Scientist: The target is a PaaI family thioesterase from Eubacteriales. Where does our 92-residue minibinder sit on it?

Colleague: Mainly across beta strands and neighboring loops, on a surface that mixes acidic side chains with basic and small uncharged ones. All structures and outcomes here are computed predictions, not measurements.

Scientist: The target sequence is: MDQNLCCLQEKFIKDLFVSEGLGAVIDEASYGYARCSMEIEPRHCNALGIPMGGTIFTLADFAFAVASNQKGRDVVTQASQITFLKSAKGKHLTAVAQQVKDGKRICFYEVKVTDELGTEVAFVTVNGYVVHDNGRGET

The starting binder is: GVEDMDLDPKKNRSHLPIRVQDFTMSIHLNRKHGTIIINVYQRGSTAPAPVGVVVTKISKSMSNKEIMKEIEKAAAESEKIIDKEQAKLDAQ

Predicted starting complex, target first:
Amino acid sequence: MDQNLCCLQEKFIKDLFVSEGLGAVIDEASYGYARCSMEIEPRHCNALGIPMGGTIFTLADFAFAVASNQKGRDVVTQASQITFLKSAKGKHLTAVAQQVKDGKRICFYEVKVTDELGTEVAFVTVNGYVVHDNGRGET
Amino acid sequence: GVEDMDLDPKKNRSHLPIRVQDFTMSIHLNRKHGTIIINVYQRGSTAPAPVGVVVTKISKSMSNKEIMKEIEKAAAESEKIIDKEQAKLDAQ
């Protein structure tokens, strides 16, 4: 397993809202990029079996956190906008976060969420605020 | 490889991402659903949807040895998908 991915998994497994609540996992990560996924289960859905918007947003926000909190940077969400495009038709959600702008104090990301059937579930834009940057994430 | 998969029977779900060529095999074992799902992703792609999906069922009566054989079978099928997709990339 890639050493960077292993370190990120150890760091983010402690985010219990995501790792246990969603059951989300990190499939791939590099600086300014992350792919995260989850299985849709009844606990993620409303009583009608439809995934709640909060489930989809949390997965996207997690992918942003993984992508941005690398290379010794501590980044928090300053603002996010989610557009729900279509209801998921499958059982697996994947979110890909990609850096659009890597500013010193403000960064911008896009996150696309789809299911395994290719359904375009959501599109998210994220303004990230760099809280701390110690420059140690490279090692 | 697939041998690193956590088969602890007390855990309902396990996940193992494996890099194969320019792709990731994302292997999911779900004992509650009785499935092994492998999603194949092109590494670094901005498209979140997998380029291939392999699904295999397992039963509650299967031993870890039997489950590993099913994982190996699903992974071999996924590698065929990867070989085909890699050939497309190499031709570009």

The first trial is H33K+A47D, both in binder loops. H33 rests against target E41, and the backbone of A47 hydrogen-bonds to target R35. Does this variant lose predicted affinity?

Colleague: Yes, a great deal. It cannot be placed reliably on the target, so there are no contacts to explain the loss, and neither substitution can be blamed alone.

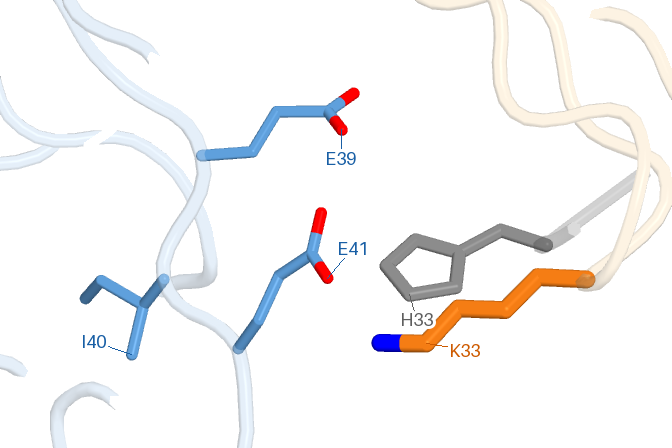
H33K is overlaid on the earlier pose near target E39 and E41, with the old side chain gray, the new one orange and target residues blue. Only one of the repeated predictions is pictured each time, with dashes for its possible hydrogen bonds; the description keeps to bonds found in a majority of the models.

Scientist: R13, in the binder's first strand, forms a salt bridge with target E41 while lying near the like-charged target R43. Is R13Y predicted to hold on as well as before?

Colleague: No, far less well. The tyrosine lies against target E39 and K91, but the salt bridge goes, as do contacts elsewhere, including binder N30's hydrogen bond to target E39. Aromatic packing apparently cannot replace the charge pair.

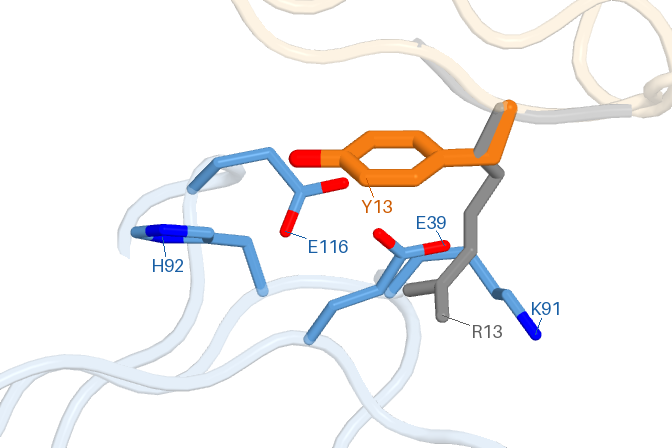
R13Y is shown in the new pose near target E39 and K91.

Scientist: R13A+K32R+A47S changes that same arginine, a loop lysine with no lasting target contact, and the alanine whose backbone meets target R35. How do you rate it for binding?

Colleague: Very harmful, the prediction says, with no dependable binding position. Alanine cannot form the salt bridge, which may contribute, though the three effects are inseparable.

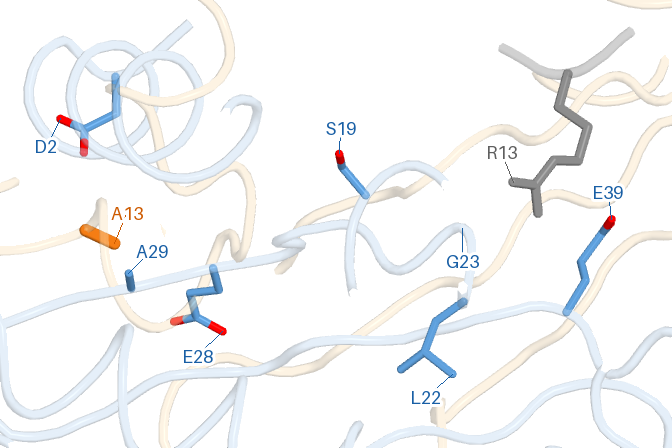
R13A is overlaid on the earlier pose, with target residues including G23 and E39.

Scientist: T24, in the binder's second strand, only grazes target D27 and E28. Would ordering T24V give me a better binder?

Colleague: No, a much worse one is predicted, and its placement is uncertain. Valine is about threonine's size but has a methyl in place of the hydroxyl. Polarity may matter beside these acids, although such faint contacts hardly explain the loss.

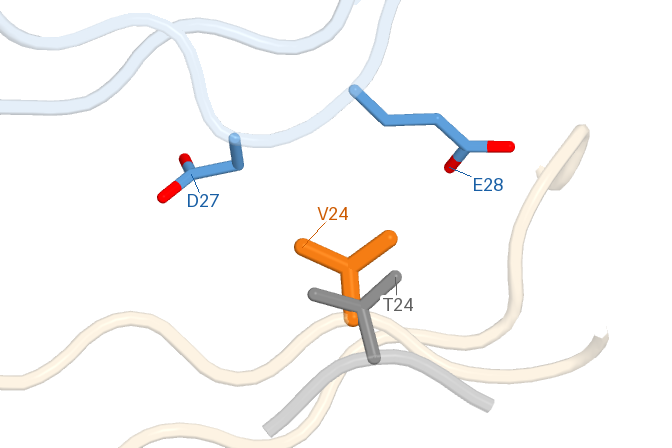
T24V is overlaid on the earlier pose beside target D27 and E28.

Scientist: R19, in the binder's first strand, just brushes target D2. Is R19G bad news for binding?

Colleague: Yes, very bad news in the prediction, which finds no convincing arrangement. Glycine may loosen the strand, and removing a positive charge may weaken attraction to this acidic surface.

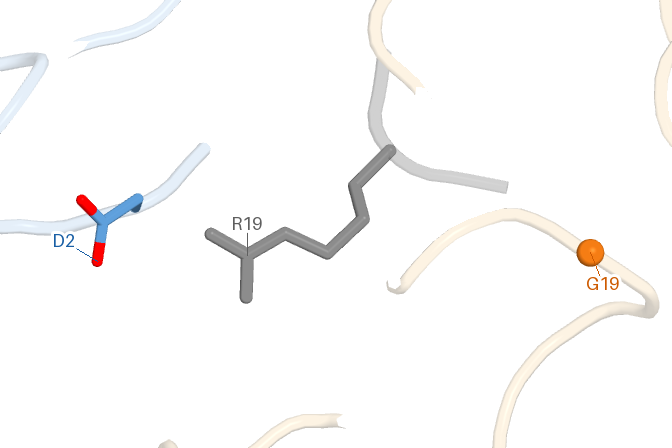
R19G is overlaid on the earlier pose near target D2.

Scientist: Next is R13K+P17E+P48T. Besides the arginine paired with target E41, it replaces first-strand P17, which touches target M1 and D27, and loop residue P48, which lies against target T94, V96, K112 and T114 and bonds through its backbone to target R35. How does it rank against the best design so far?

Colleague: Far below in predicted binding, with no trustworthy placement. Losing the broad packing of binder P48 is a plausible cause, but this trial cannot isolate it.

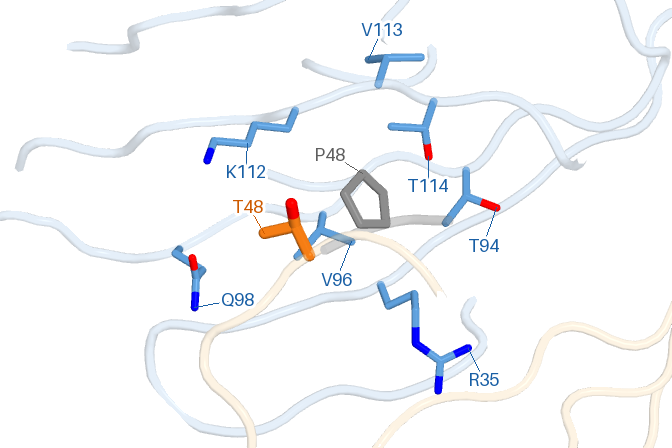
P48T is shown with target R35, T94, V96, K112 and T114.

Scientist: H15, in the binder's first strand, touches target V25 and hydrogen-bonds to target D27. Does H15N lose affinity?

Colleague: Yes, predicted affinity falls sharply, and the complex becomes uncertain. Asparagine can form hydrogen bonds too, but perhaps lacks the reach and ring surface to serve both partners. The starting binder remains the best design so far.

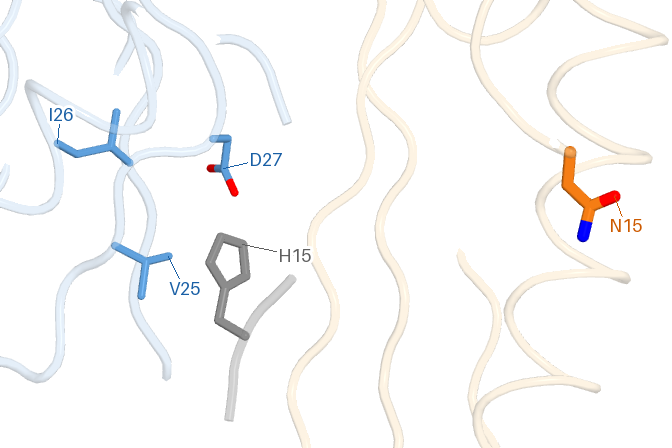
H15N is overlaid on the earlier pose beside target V25, I26 and D27.

Scientist: P17S+H33E+A47D replaces the proline on target M1 and D27, the histidine on target E41 and the alanine bonded to target R35. Does it hold on as well as before?

Colleague: Yes, and it is predicted to hold on better. Binder S17 hydrogen-bonds to target D27, binder E33 has no stable partner, and binder D47 keeps the backbone bond. Binder R43 also gains a salt bridge with target D2. The added polar contacts may explain the gain, but credit belongs to the set, and all three substitutions carry forward.

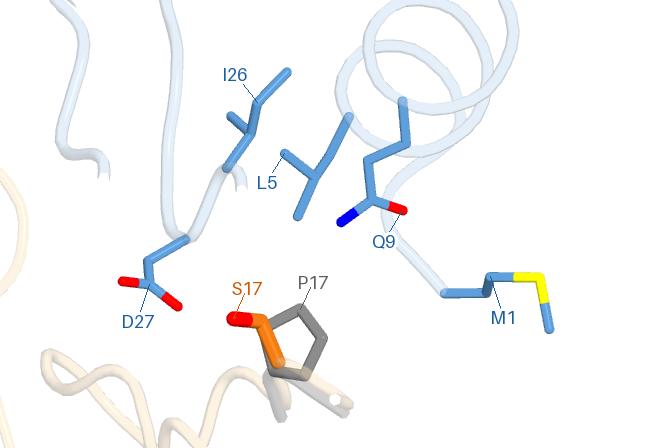
P17S is shown with target M1, L5 and D27.

Scientist: On that background, rate H28N+E33K. Binder H28, in the second strand, leans on target H92, while binder E33 has no regular contact.

Colleague: Beneficial to binding, most likely, and both carry forward. Binder N28 only skims target V25 and E39, but binder K33 forms a salt bridge with target E39 and touches target E41. Binder S17 now bonds to the backbone of target D27, and binder P48 adds contact with target A95.

Turning a negative charge positive beside two glutamates plausibly helps. Yet this binder contains K33 and D47, the pair that fared so poorly in the first trial, so their effect seems to depend on the surrounding sequence.

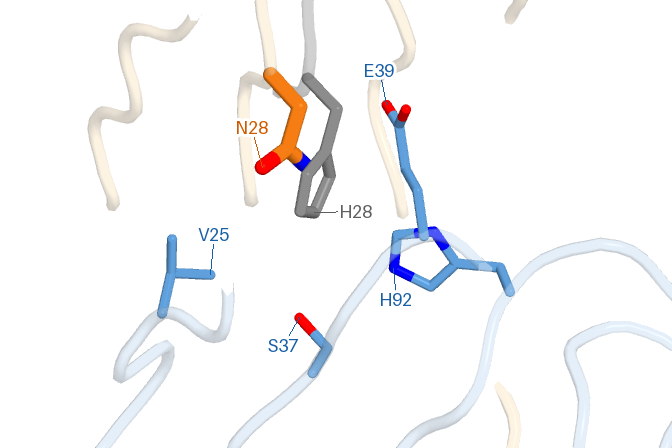
H28N is shown with target V25, E39 and H92.

Scientist: R13E+Y41K changes the arginine paired with target E41 and a third-strand tyrosine that contacts target D27, R35 and T94, hydrogen-bonding to the last. Where does it rank?

Colleague: Far below the best design so far in predicted binding, with no reliable pose. The new glutamate could repel target E41, while lysine gives up the ring's packing. Either or both could be responsible.

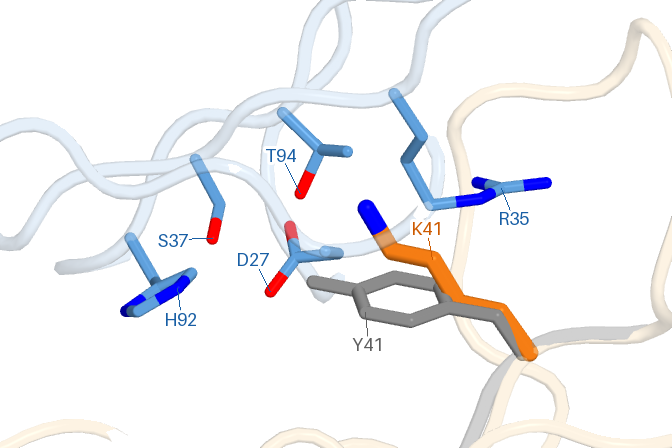
Y41K is overlaid on the earlier pose near target D27, R35 and T94.

Scientist: R13N+H15I replaces that arginine again, along with the histidine that meets target V25 and D27. Is that bad news for binding?

Colleague: Yes, a large loss is predicted. Binder N13 finds no consistent partner, and binder I15 still touches target V25 but cannot hydrogen-bond through its side chain. Losing two polar links to target acids is the likely cost.

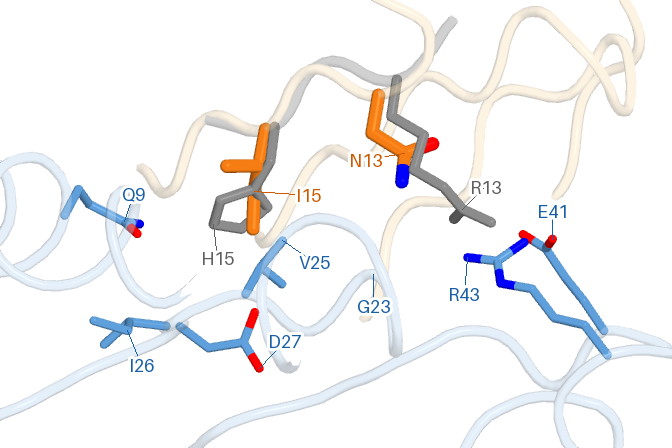
R13N and H15I are shown with target V25, D27, E41 and R43.

Scientist: In N28I+P50H, the old asparagine lightly touches target V25 and E39, and the loop proline rests on target E116. How should this variant be ranked?

Colleague: Well below the best design so far, by a wide predicted margin. Both new residues keep those contacts, but binder H15 loses its hydrogen bond to target D27, and binder Q42 its backbone bond to target R35. Binder Y41 gains one to target H92, so the interface may shift in a way that costs more than it returns.

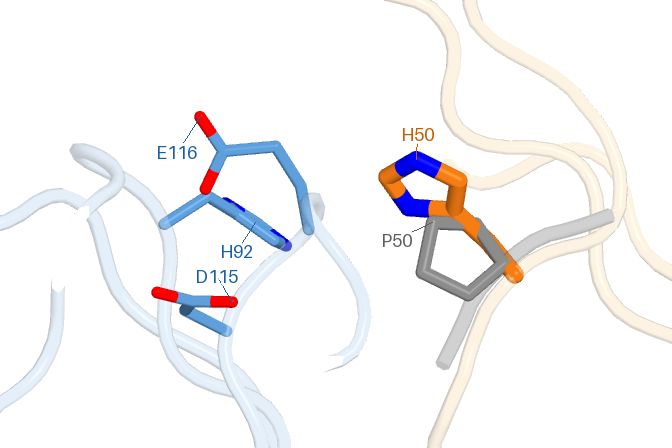
P50H is shown with target H92, D115 and E116.

Scientist: T24R+S26Y alters the binder's second strand, where T24 grazes target D27 and E28, and S26 hydrogen-bonds to target D27. Does it lose affinity?

Colleague: Yes, computed affinity drops steeply, and no clear binding position emerges. Two bulky side chains may crowd the space around target D27, even though arginine's charge suits the nearby acids.

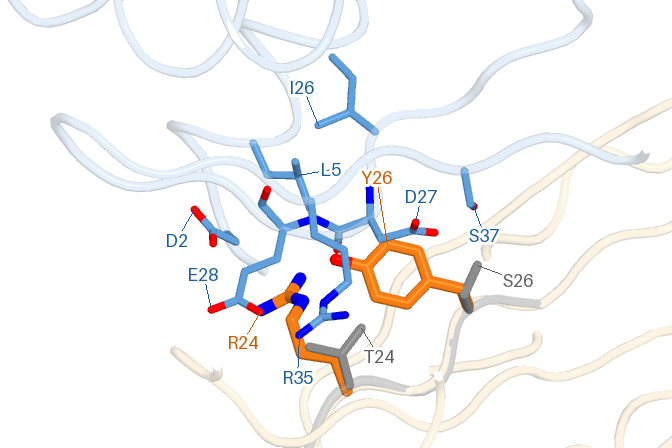
T24R and S26Y are overlaid on the earlier pose near target D27, E28 and R35.

Scientist: Now take R13M+R19K+S45A. Binder R13 pairs with target E41, binder R19 currently has no persistent contact, and loop residue S45 bonds through its backbone to target Y33 and R35. Does the variant hold on as well?

Colleague: No, it is predicted to hold on less well. Binder A45 keeps both backbone bonds, binder K19 just reaches target D2, and binder M13 only brushes target G23. The missing salt bridge is the likeliest cause, though it is not isolated here.

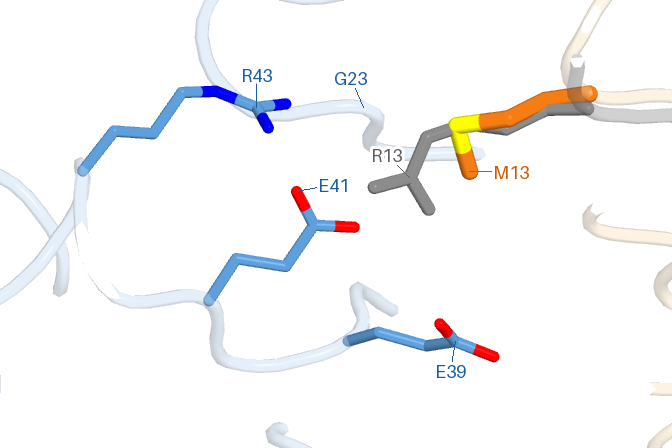
R13M is shown with target G23, E41 and R43.

Scientist: Rate S17P, which restores the starting proline. The serine sits against target D27 and hydrogen-bonds to its backbone.

Colleague: Neutral for predicted binding. Proline contacts target M1, L5 and D27, and that packing may offset the lost hydrogen bond. Serine seems dispensable in this background, but it stays in the best design so far.

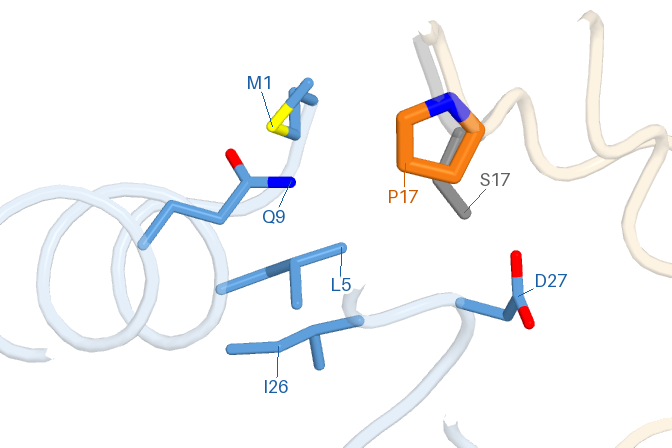
S17P is shown with target M1, L5 and D27.

Scientist: S17P+T24V+N28F replaces that serine on target D27, the threonine grazing target D27 and E28, and the asparagine skimming target V25 and E39. Would ordering it give me a better binder?

Colleague: No, a far worse one is expected, with no credible placement. Since S17P alone is neutral and T24V alone is very damaging in the starting binder, suspicion falls on the valine, though the bulky phenylalanine may contribute.

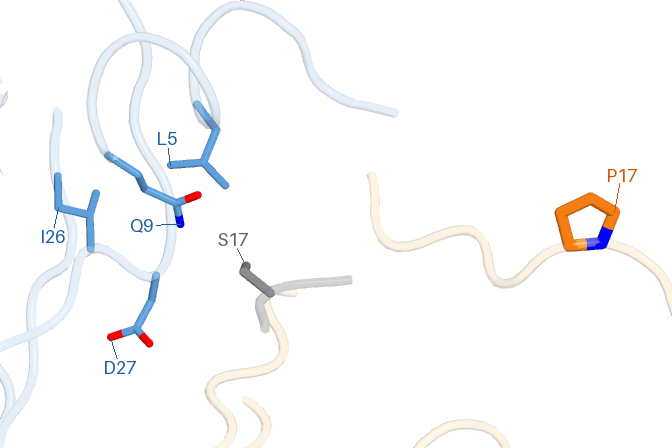
S17P is overlaid on the earlier pose near target L5, Q9 and D27.

Scientist: I37, in the binder's third strand, makes only glancing contact with target E39. Is I37W bad news for binding?

Colleague: No, the prediction is good news, and the substitution is kept. Tryptophan lies against target K91, H92 and E116, and binder K33 adds packing against target E39. The broad ring probably covers surface that isoleucine cannot reach.

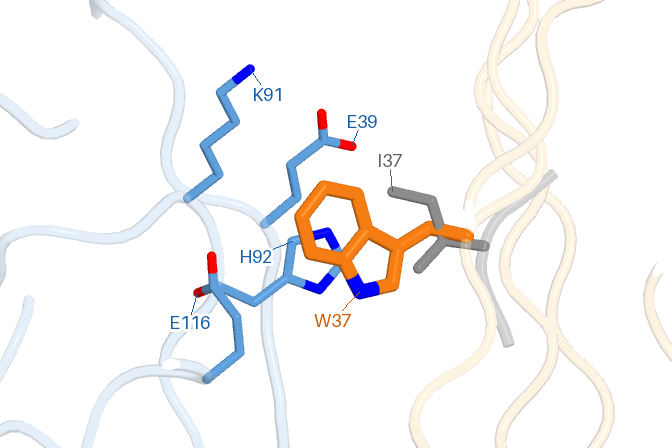
I37W is shown with target E39, K91, H92 and E116.

Scientist: Which design is best overall?

Colleague: The one carrying P17S+H28N+H33K+I37W+A47D. It is predicted to bind far better than the start, with a confidently modelled interface. Its sequence is: GVEDMDLDPKKNRSHLSIRVQDFTMSINLNRKKGTIWINVYQRGSTDPAPVGVVVTKISKSMSNKEIMKEIEKAAAESEKIIDKEQAKLDAQ

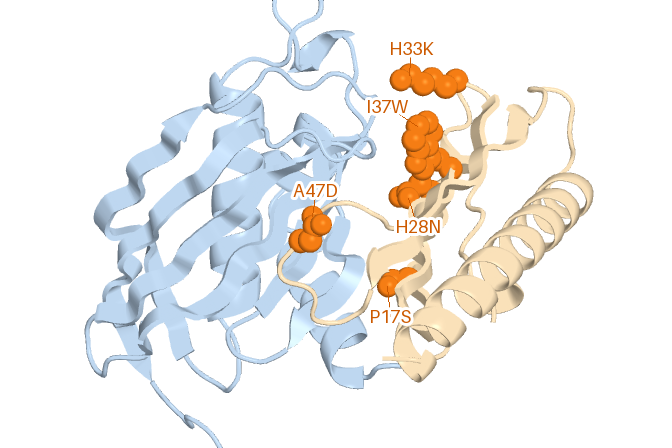
The final complex shows the target in pale blue and the binder in pale orange, with side chains that differ from the start as orange spheres.

Scientist: So what does this target want from a binder?

Colleague: The predictions favor positive side chains facing its glutamates: binder R13 for target E41 and, in a suitable background, binder K33 for target E39. Around target D27 they favor histidine at binder position 15 and small polar residues at 24 and 26, while 17 accepts serine or proline. For packing, they favor tryptophan at 37 and retaining binder Y41 and P48, with the loop between those two supplying backbone hydrogen bonds, especially to target R35. The evidence for positions 26, 33, 41 and 48 comes only from combined substitutions.

They argue against replacing binder R13, since every variant without it ranks lower, and against asparagine at 15, glycine at 19, valine at 24, or bulky residues at 24 and 26 together.